Designing a minibinder against L-lysine 6-dehydrogenase

The target, L-lysine 6-dehydrogenase from the Terrabacteria group (possibly one domain of it): MTEGERTMKVLVLGAGLMGKEAARDLVQSQDVEAVTLADVDLAKAEQTVRQLHSKKLAAVRVDAGDPQQLAAAMQGHDVVVNALFYRFNETVAKTAIETGVHSVDLGGHIGHITDRVLELHEQAQAAGVTIIPTLASHPE

The starting design, a 66-residue minibinder: QRRVSAEAAERLREALRRLAEGGEEPPDLTPLDRIMLFPMLIAFRRLRPPDETVDEFLERVRRARQ

Here is the predicted structure of the unmutated complex.
């Protein structure tokens, strides 16, 4: 087996209920070699690392409101799973495009956020990344 | 290199919507597609009670900020 055939590194933003469940699934995937669970409260992320008992999983402290910290955390990952409160969705998507990392969030269908994220599609295409900014159908 | 066209993103978004509503998994998902879809889908299914629609869940999450 060669290292070039394997696997992806995933950053999970937010160590709340959503992020914990996402990390639980990711550490069980044969396509994933490493999962970084990030939260502004490092102790919260560390608690999940202890609870899951996986060699793939590590905790880091990241303030998603600080673009430099967010970009630095994304470096070296293939995918960002954004489990933060939806107000961070645009910032995370923009930073993922800038760093060349694929991103997904739960989204919530918030019309003004959706409009701003749709403007990002051209930038994502130019950067060679995929963004999935929302789950829900339109509330009309 | 993985395609990132608007077409590819819409395909994944539609797949996620169908799966969140209990539909079948599309047969041609790549490993990257799975990593992007399943962690959030699993979290979503665990946190959404069976009698809440997808739209109701997302509105509840939205309201929690206010």
């Amino acid at each position: 087996m060669t290292e070039g055939e394997r696997t992806m590194k995933v950053l999970v933003l937010g160590a709340g209920l959503m992020g914990k469940e996402a990390a639980r699934d990711l550490v069980q995937s044969q396509d994933v070699e490493a999962v970084t669970l990030a939260d502004v409260d490092l102790a919260k992320a560390e608690q999940t690392v202890r609870q899951l008992h996986s060699k793939k999983l590590a905790a880091v402290r990241v303030d998603a409101g600080d673009p430099q910290q967010l970009a630095a955390a994304m470096q070296g990952h293939d995918v960002v799973v954004n489990a933060l409160f939806y107000r961070f969705n645009e910032t995370v998507a923009k930073t993922a495009i800038e760093t060349g990392v694929h991103s997904v969030d739960l989204g919530g269908h918030i019309g003004h956020i959706t409009d701003r994220v749709l403007e990002l599609h051209e930038q994502a295409q130019a950067a060679g990344v995929t963004i999935i900014p929302t789950l829900a159908s339109h509330p009309e | 290199q993985r395609r990132v066209s608007a077409e590819a993103a819409e395909r994944l978004r539609e797949a996620l919507r169908r799966l969140a509503e209990g539909g079948e998994e599309p047969p041609d998902l790549t490993p990257l597609d799975r990593i992007m879809l399943f962690p959030m889908l699993i979290a979503f299914r665990r946190l959404r009670p069976p009698d809440e629609t997808v739209d109701e869940f997302l509105e509840r999450v939205r309201r929690a900020r206010q």

In the starting model, binder helix 2 lay across target helix residues Met18, Glu21, Ala22 and Leu26 and strand residues including Val79, Val104 and Ile132. Helix 1 met target Ile132 and Leu135, and helix 3 reached target Tyr86, Leu106 and Gly108. All structures and binding effects here were computed, so they are presumably sensible estimates but not measurements. Each variant was made from the best binder so far, called the working design, and compared with it.

1. Pro39 to Leu changed a helix 2 residue that rested on target Ala22 and Leu26. The variant was a poorer predicted binder and was dropped. It could not be placed reliably on the target; leucine may have been too bulky, or lacked a useful feature of the proline ring.

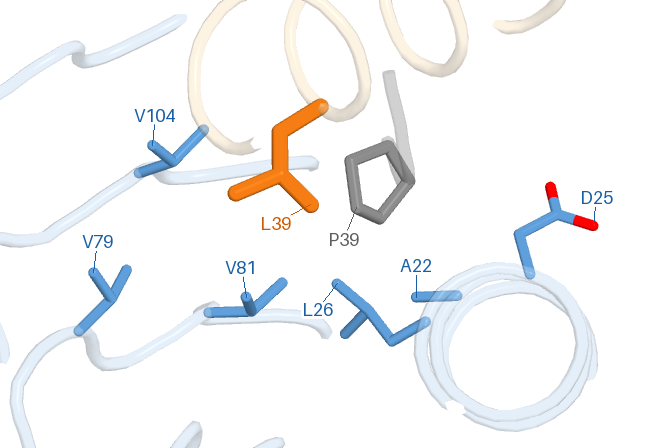
Pro39 to Leu, with the old side chain gray, the new one orange, and target residues including Ala22, Asp25 and Leu26 blue. The close-ups each come from a single predicted structure, whose polar contacts are dashed; some don't hold up in repeat predictions, and the text doesn't count them.

2. Ala43 to Ser added a hydroxyl where helix 2 touched target Met18 and Glu21. This gave a poorer predicted binder with no dependable pose, so alanine stayed. Partly burying a hydroxyl beside methionine may have been costly.

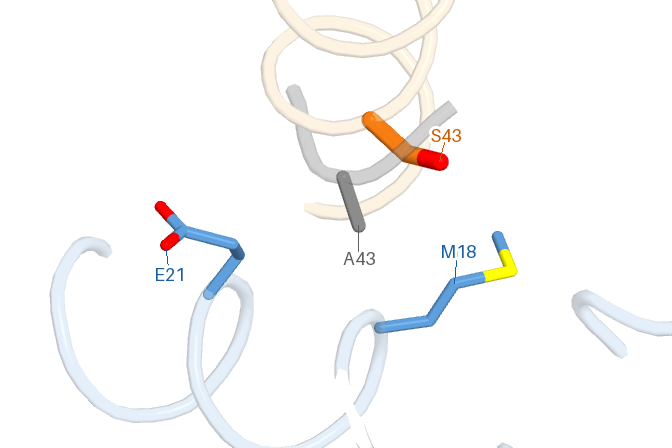
Ala43 to Ser beside target Met18 and Glu21.

3. Met40 to Gly removed a helix 2 side chain that reached target Met18, Val81, Val104, Asp105 and Leu106. The result, a far poorer predicted binder, was discarded. Its placement was uncertain, but glycine probably both emptied a largely hydrophobic pocket and loosened the helix.

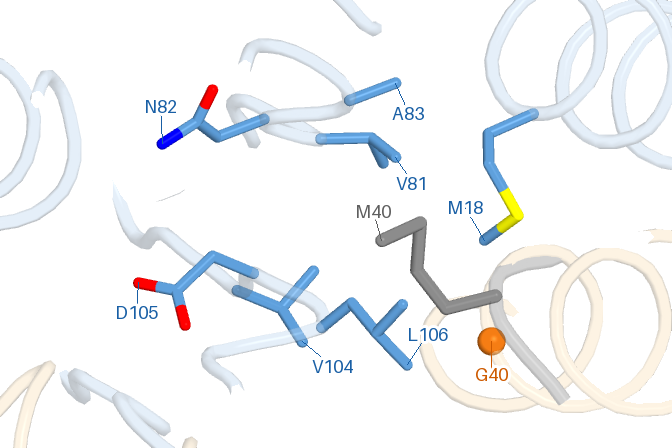
Met40 to Gly, laid onto the earlier pose, with target Met18, Val81, Val104 and Leu106.

4. Arg62 to Val shortened a helix 3 residue that leaned on target Tyr86. It made a poorer predicted binder, and arginine remained. No trustworthy pose emerged; valine's short reach and weaker preference for helices are possible causes.

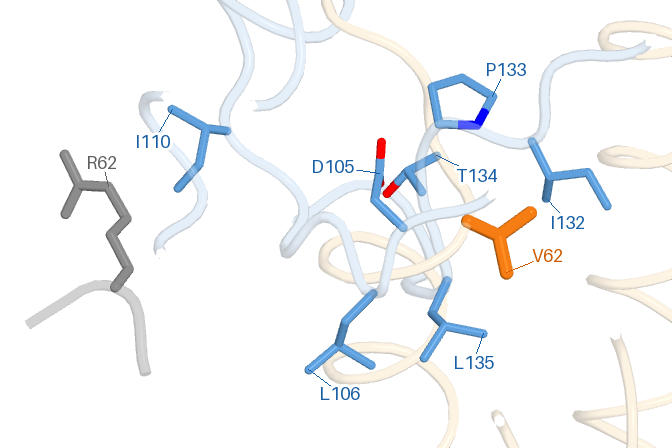
Arg62 to Val, laid onto the earlier pose, with target Leu106, Ile110 and Leu135.

5. Phe44 to Tyr, Arg46 to Glu, Val54 to Ala and Arg65 to Phe came together. Phe44 had touched target Leu135, Arg46 had formed a salt bridge with target Glu21, Val54 had no steady partner, and Arg65 had grazed target Phe85. The combination was a poorer predicted binder, without a reliable pose, and was set aside. Repulsion between Glu46 and target Glu21 was plausible but not tested alone.

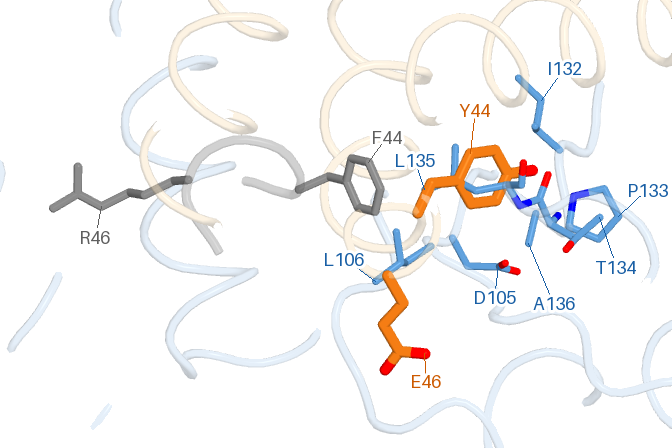
Phe44 to Tyr and Arg46 to Glu, laid onto the earlier pose, with target Leu106, Ile132 and Leu135.

6. Leu12 to Pro, Leu16 to Phe, Pro31 to Val and Arg62 to Glu replaced residues touching target Ile132, Leu135, Asp31 and Tyr86, respectively. A far poorer predicted binder resulted, and none of the edits was kept. Its contacts could not be trusted. Proline may have broken helix 1, though any of the edits could have contributed.

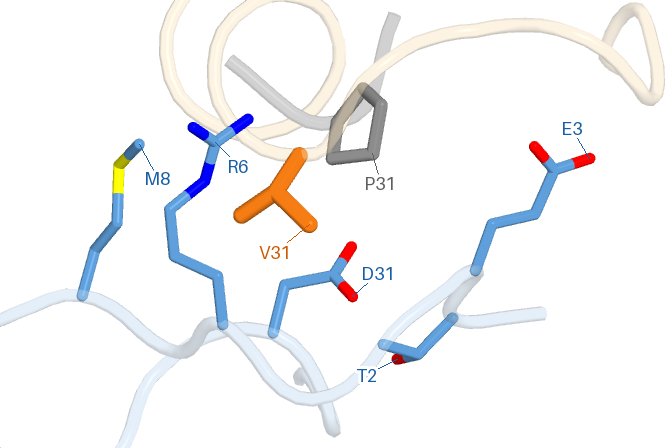
Pro31 to Val near target Arg6, Met8 and Asp31.

7. Phe44 to Tyr, now alone, altered the helix 2 ring lying against target Leu135. This was a poorer predicted binder, leaving the starting sequence as the working design. The pose was unclear, but the added hydroxyl may have suited its nonpolar surroundings badly.

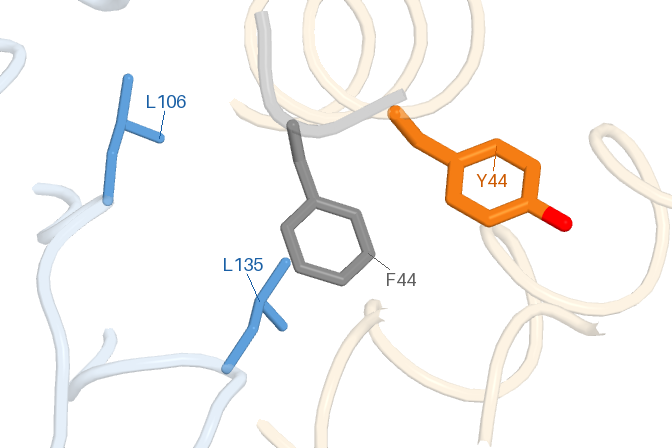
Phe44 to Tyr beside target Leu106 and Leu135.

8. Ile42 to Thr changed a helix 2 residue that only brushed target Asp25. The variant was a better predicted binder and became the working design. Thr42 sat against Asp25 and hydrogen-bonded to it, probably serving the carboxylate better than a hydrocarbon could. The binder also shifted, its Ser5 and Arg13 bonding to the target backbone at Ile131 and Thr134.

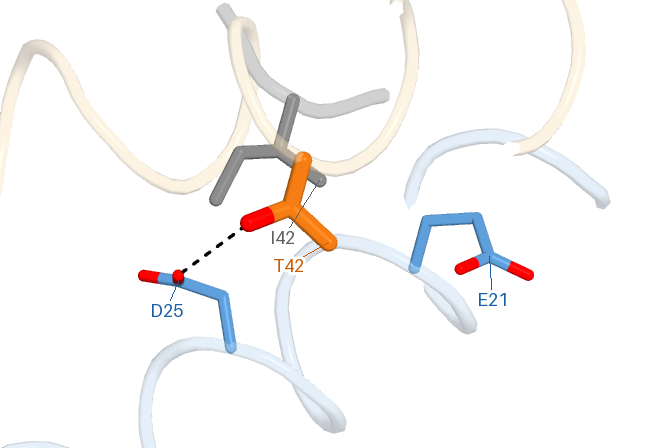
Ile42 to Thr beside target Glu21 and Asp25.

9. Met36 to Ala trimmed a helix 2 side chain spread over target Val79, His102, Ser103, Val104, Thr130 and Ile132. It produced a better predicted binder and was carried forward. Ala36 touched only target Val104 and Ile132. The binder moved again, giving up the Ser5 and Arg13 bonds just gained while Val4, Ala9 and Leu12 met target Ile131, Pro133 and Leu135. The smaller residue probably let it settle more snugly.

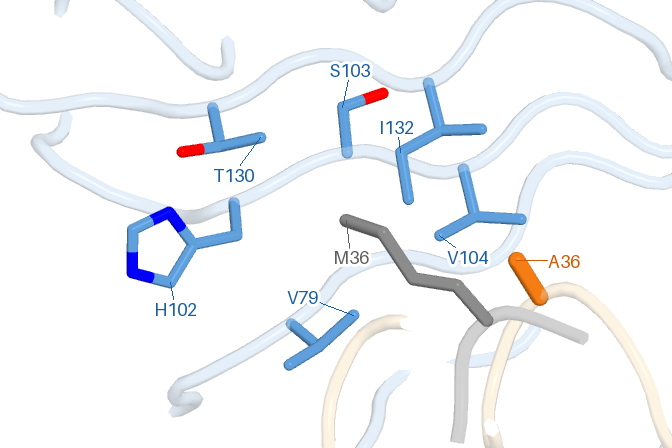
Met36 to Ala among target His102, Val104, Thr130 and Ile132.

10. Phe38 to Arg put a charge on helix 2 where the ring had skimmed target Asp25. The variant proved a poorer predicted binder and was not adopted. Arg38 formed no salt bridge, and binder Arg62 lost a backbone hydrogen bond to target His109. The local contacts did not explain the decline.

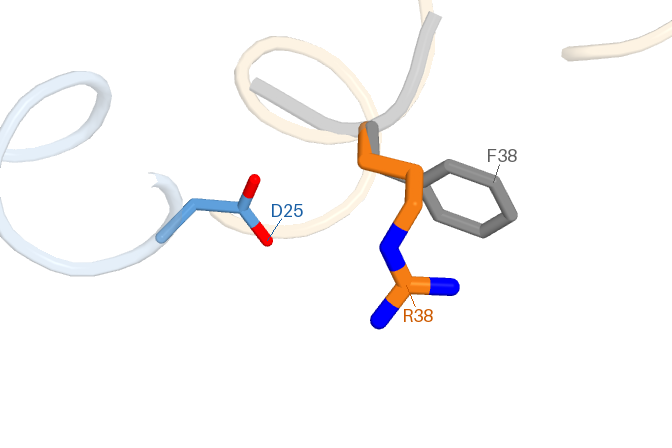
Phe38 to Arg near target Asp25.

11. Ser5 to Asn, Asp33 to Glu, Phe38 to Arg and Pro49 to Arg were combined. Ser5 had lightly touched target Ile131 and Pro133, Asp33 target Ile132, and Phe38 target Asp25; Pro49 had no lasting contact. Together they made a better predicted binder, and all entered the working design. Asn5 formed a backbone-to-backbone hydrogen bond with target Ile131, while Met40 gained target Leu135 and Val61 gained target Met18. The backbone pairing may have helped, but no single edit could be credited.

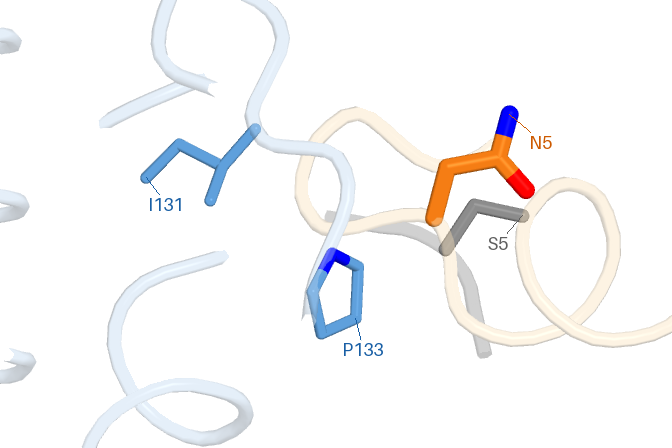
Ser5 to Asn beside target Ile131 and Pro133.

12. Arg3 to Asp, Asn5 to Ala, Glu33 to Asp and Thr42 to Val followed. Arg3 had lain along the target from His121 to Ile131, Asn5 had bonded to target Ile131, Glu33 had grazed target Ile132, and Thr42 had bonded to target Asp25. This far poorer predicted binder was rejected. Binder residues 3 and 5 lost steady contact, and Val42 touched Asp25 without a hydrogen bond. Either loss could have mattered.

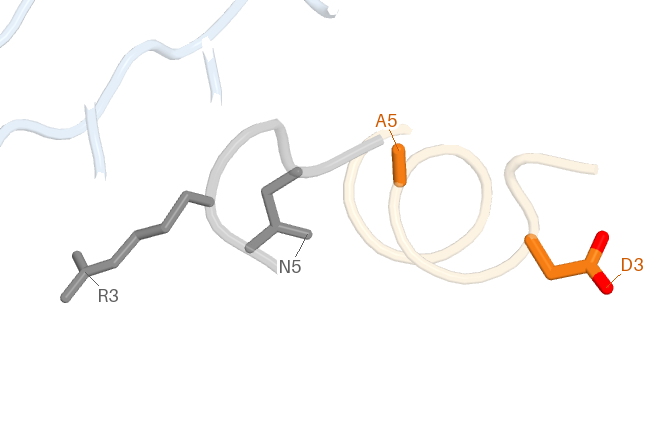
Arg3 to Asp and Asn5 to Ala, with the old binder laid onto the new pose and no target residue close enough to draw.

13. Arg2 to His changed a residue in the N-terminal loop that touched target His121. The variant was a comparable predicted binder, and the working design stood. His2 had no steady partner, suggesting that this contact contributed little.

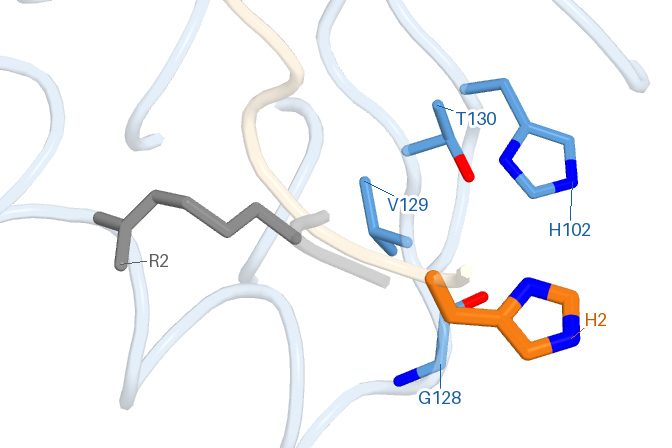
Arg2 to His, with the old binder laid onto the new pose, and target His102, Gly128, Val129 and Thr130.

14. Val4 to Leu, Leu32 to Met, Pro39 to Tyr and Arg65 to Trp were made together. Val4 had nestled between the target helix around Leu120 and Ile131, and Leu32 had covered the target strands around Val104. Pro39 had met target Ala22, Asp25 and Leu26, and Arg65 target Phe85. The outcome was a far poorer predicted binder, which was dropped. In a shifted pose, Tyr39 reached target Val81, Ala83 and Leu106, Trp65 found new partners, and Leu4 lost contact. The large rings may have displaced the binder.

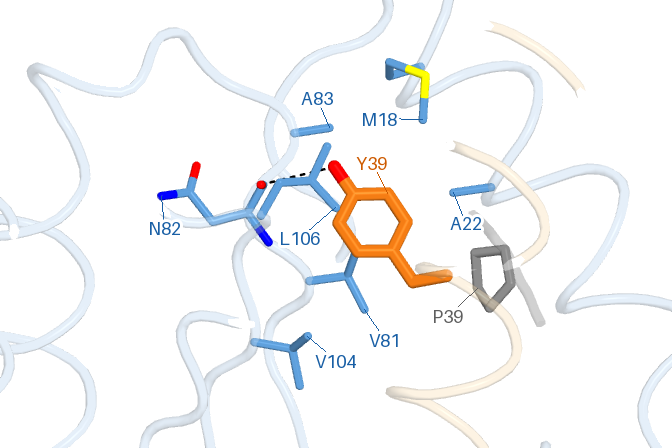
Pro39 to Tyr among target Met18, Ala22, Val81, Asn82 and Leu106.

15. Arg3 to Leu replaced the loop residue that hydrogen-bonded to target His121, Thr130 and Ile131. As a predicted binder it was about equal, so arginine stayed. Leu3 lay against target Val117 and His121, and this nonpolar contact perhaps offset the lost bonds.

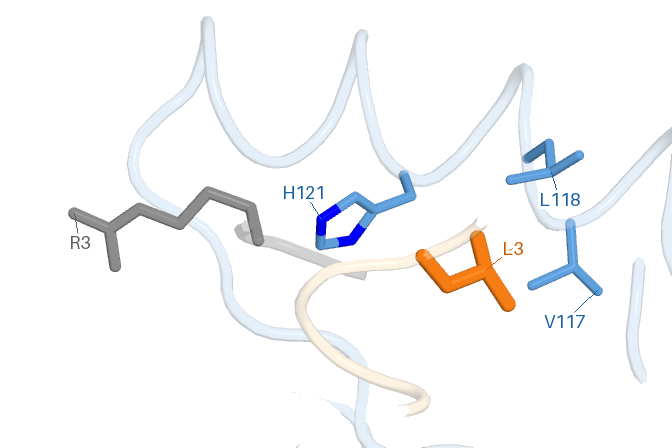
Arg3 to Leu, with the old binder laid onto the new pose, and target Val117, Leu118 and His121.

16. Pro39 to Ala removed the ring seated against target Ala22, Asp25 and Leu26. The variant was a far poorer predicted binder, and proline was retained. Ala39 kept only target Ala22, and distant contacts, such as binder Val4 with target Ile131, disappeared. Since larger leucine had also lost ground, proline's particular shape or its effect on the helix probably mattered more than size.

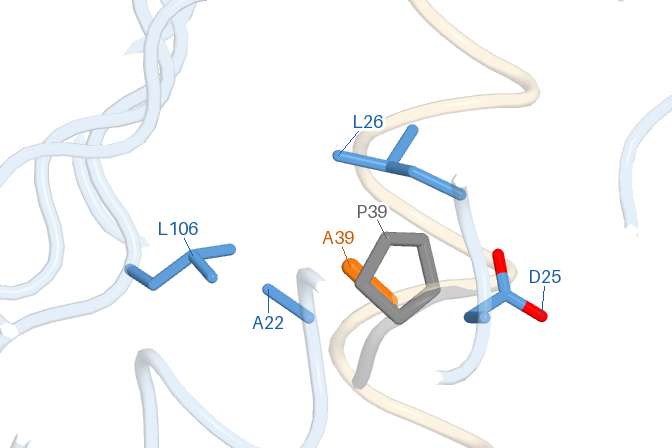
Pro39 to Ala with target Ala22, Asp25, Leu26 and Leu106.

17. Arg2 to His, Ala36 to Val, Glu59 to Tyr and Ala64 to Glu were combined. Arg2 had touched target His121, and Ala36 target Val104 and Ile132; Glu59 had no steady partner, and Ala64 had brushed target Phe85 and Tyr86. They yielded a far poorer predicted binder and were discarded. Tyr59 reached target Pro139, but Val36 lost target Ile132, and binder Pro31 and Ile35 lost contacts too. As His2 alone had changed little, the other edits were likelier causes, perhaps through valine lifting helix 2.

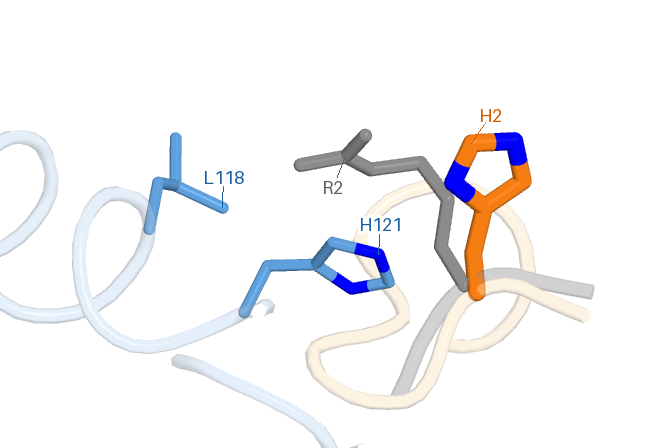
Arg2 to His near target Leu118 and His121.

The best design was variant 11, a far better predicted binder than the start, with a confidently modelled interface. It carried Ser5 to Asn, Asp33 to Glu, Met36 to Ala, Phe38 to Arg, Ile42 to Thr and Pro49 to Arg.

Its sequence: QRRVNAEAAERLREALRRLAEGGEEPPDLTPLERIALRPMLTAFRRLRRPDETVDEFLERVRRARQ

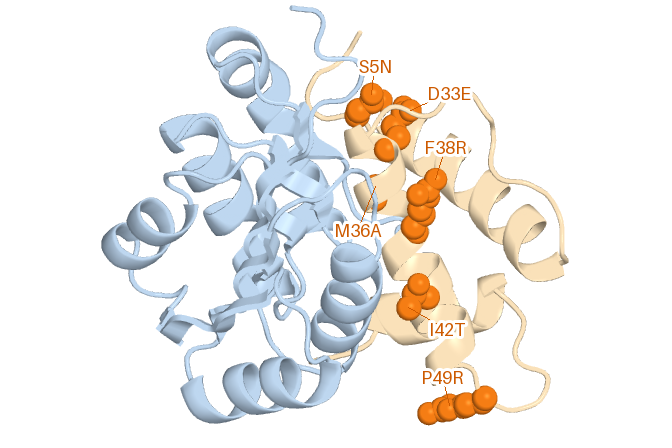
The final complex, with the target pale blue, the binder pale orange, and side chains that differ from the start as orange spheres.

The predictions favored a nonpolar face on binder helix 2: Leu32 and Ile35 over the target strands, alanine at 36 and 43, proline at 39, a long hydrophobic Met40, and phenylalanine over tyrosine at 44. Along its edge, Arg34, Thr42 and Arg46 supplied polar partners for target Asp31, Asp25 and Glu21. On one flank, binder Val4 provided hydrophobic contact and the neighboring backbone paired with target Ile131, while positions 2 and 3 tolerated histidine and leucine, respectively. On the other, binder Val61 and Arg62 bonded to the backbone of target Gly108 and His109. The predictions disfavored replacing Pro39, stripping Met40, placing bulk at 36, adding hydroxyls at 43 or 44, and shortening Arg62 to valine.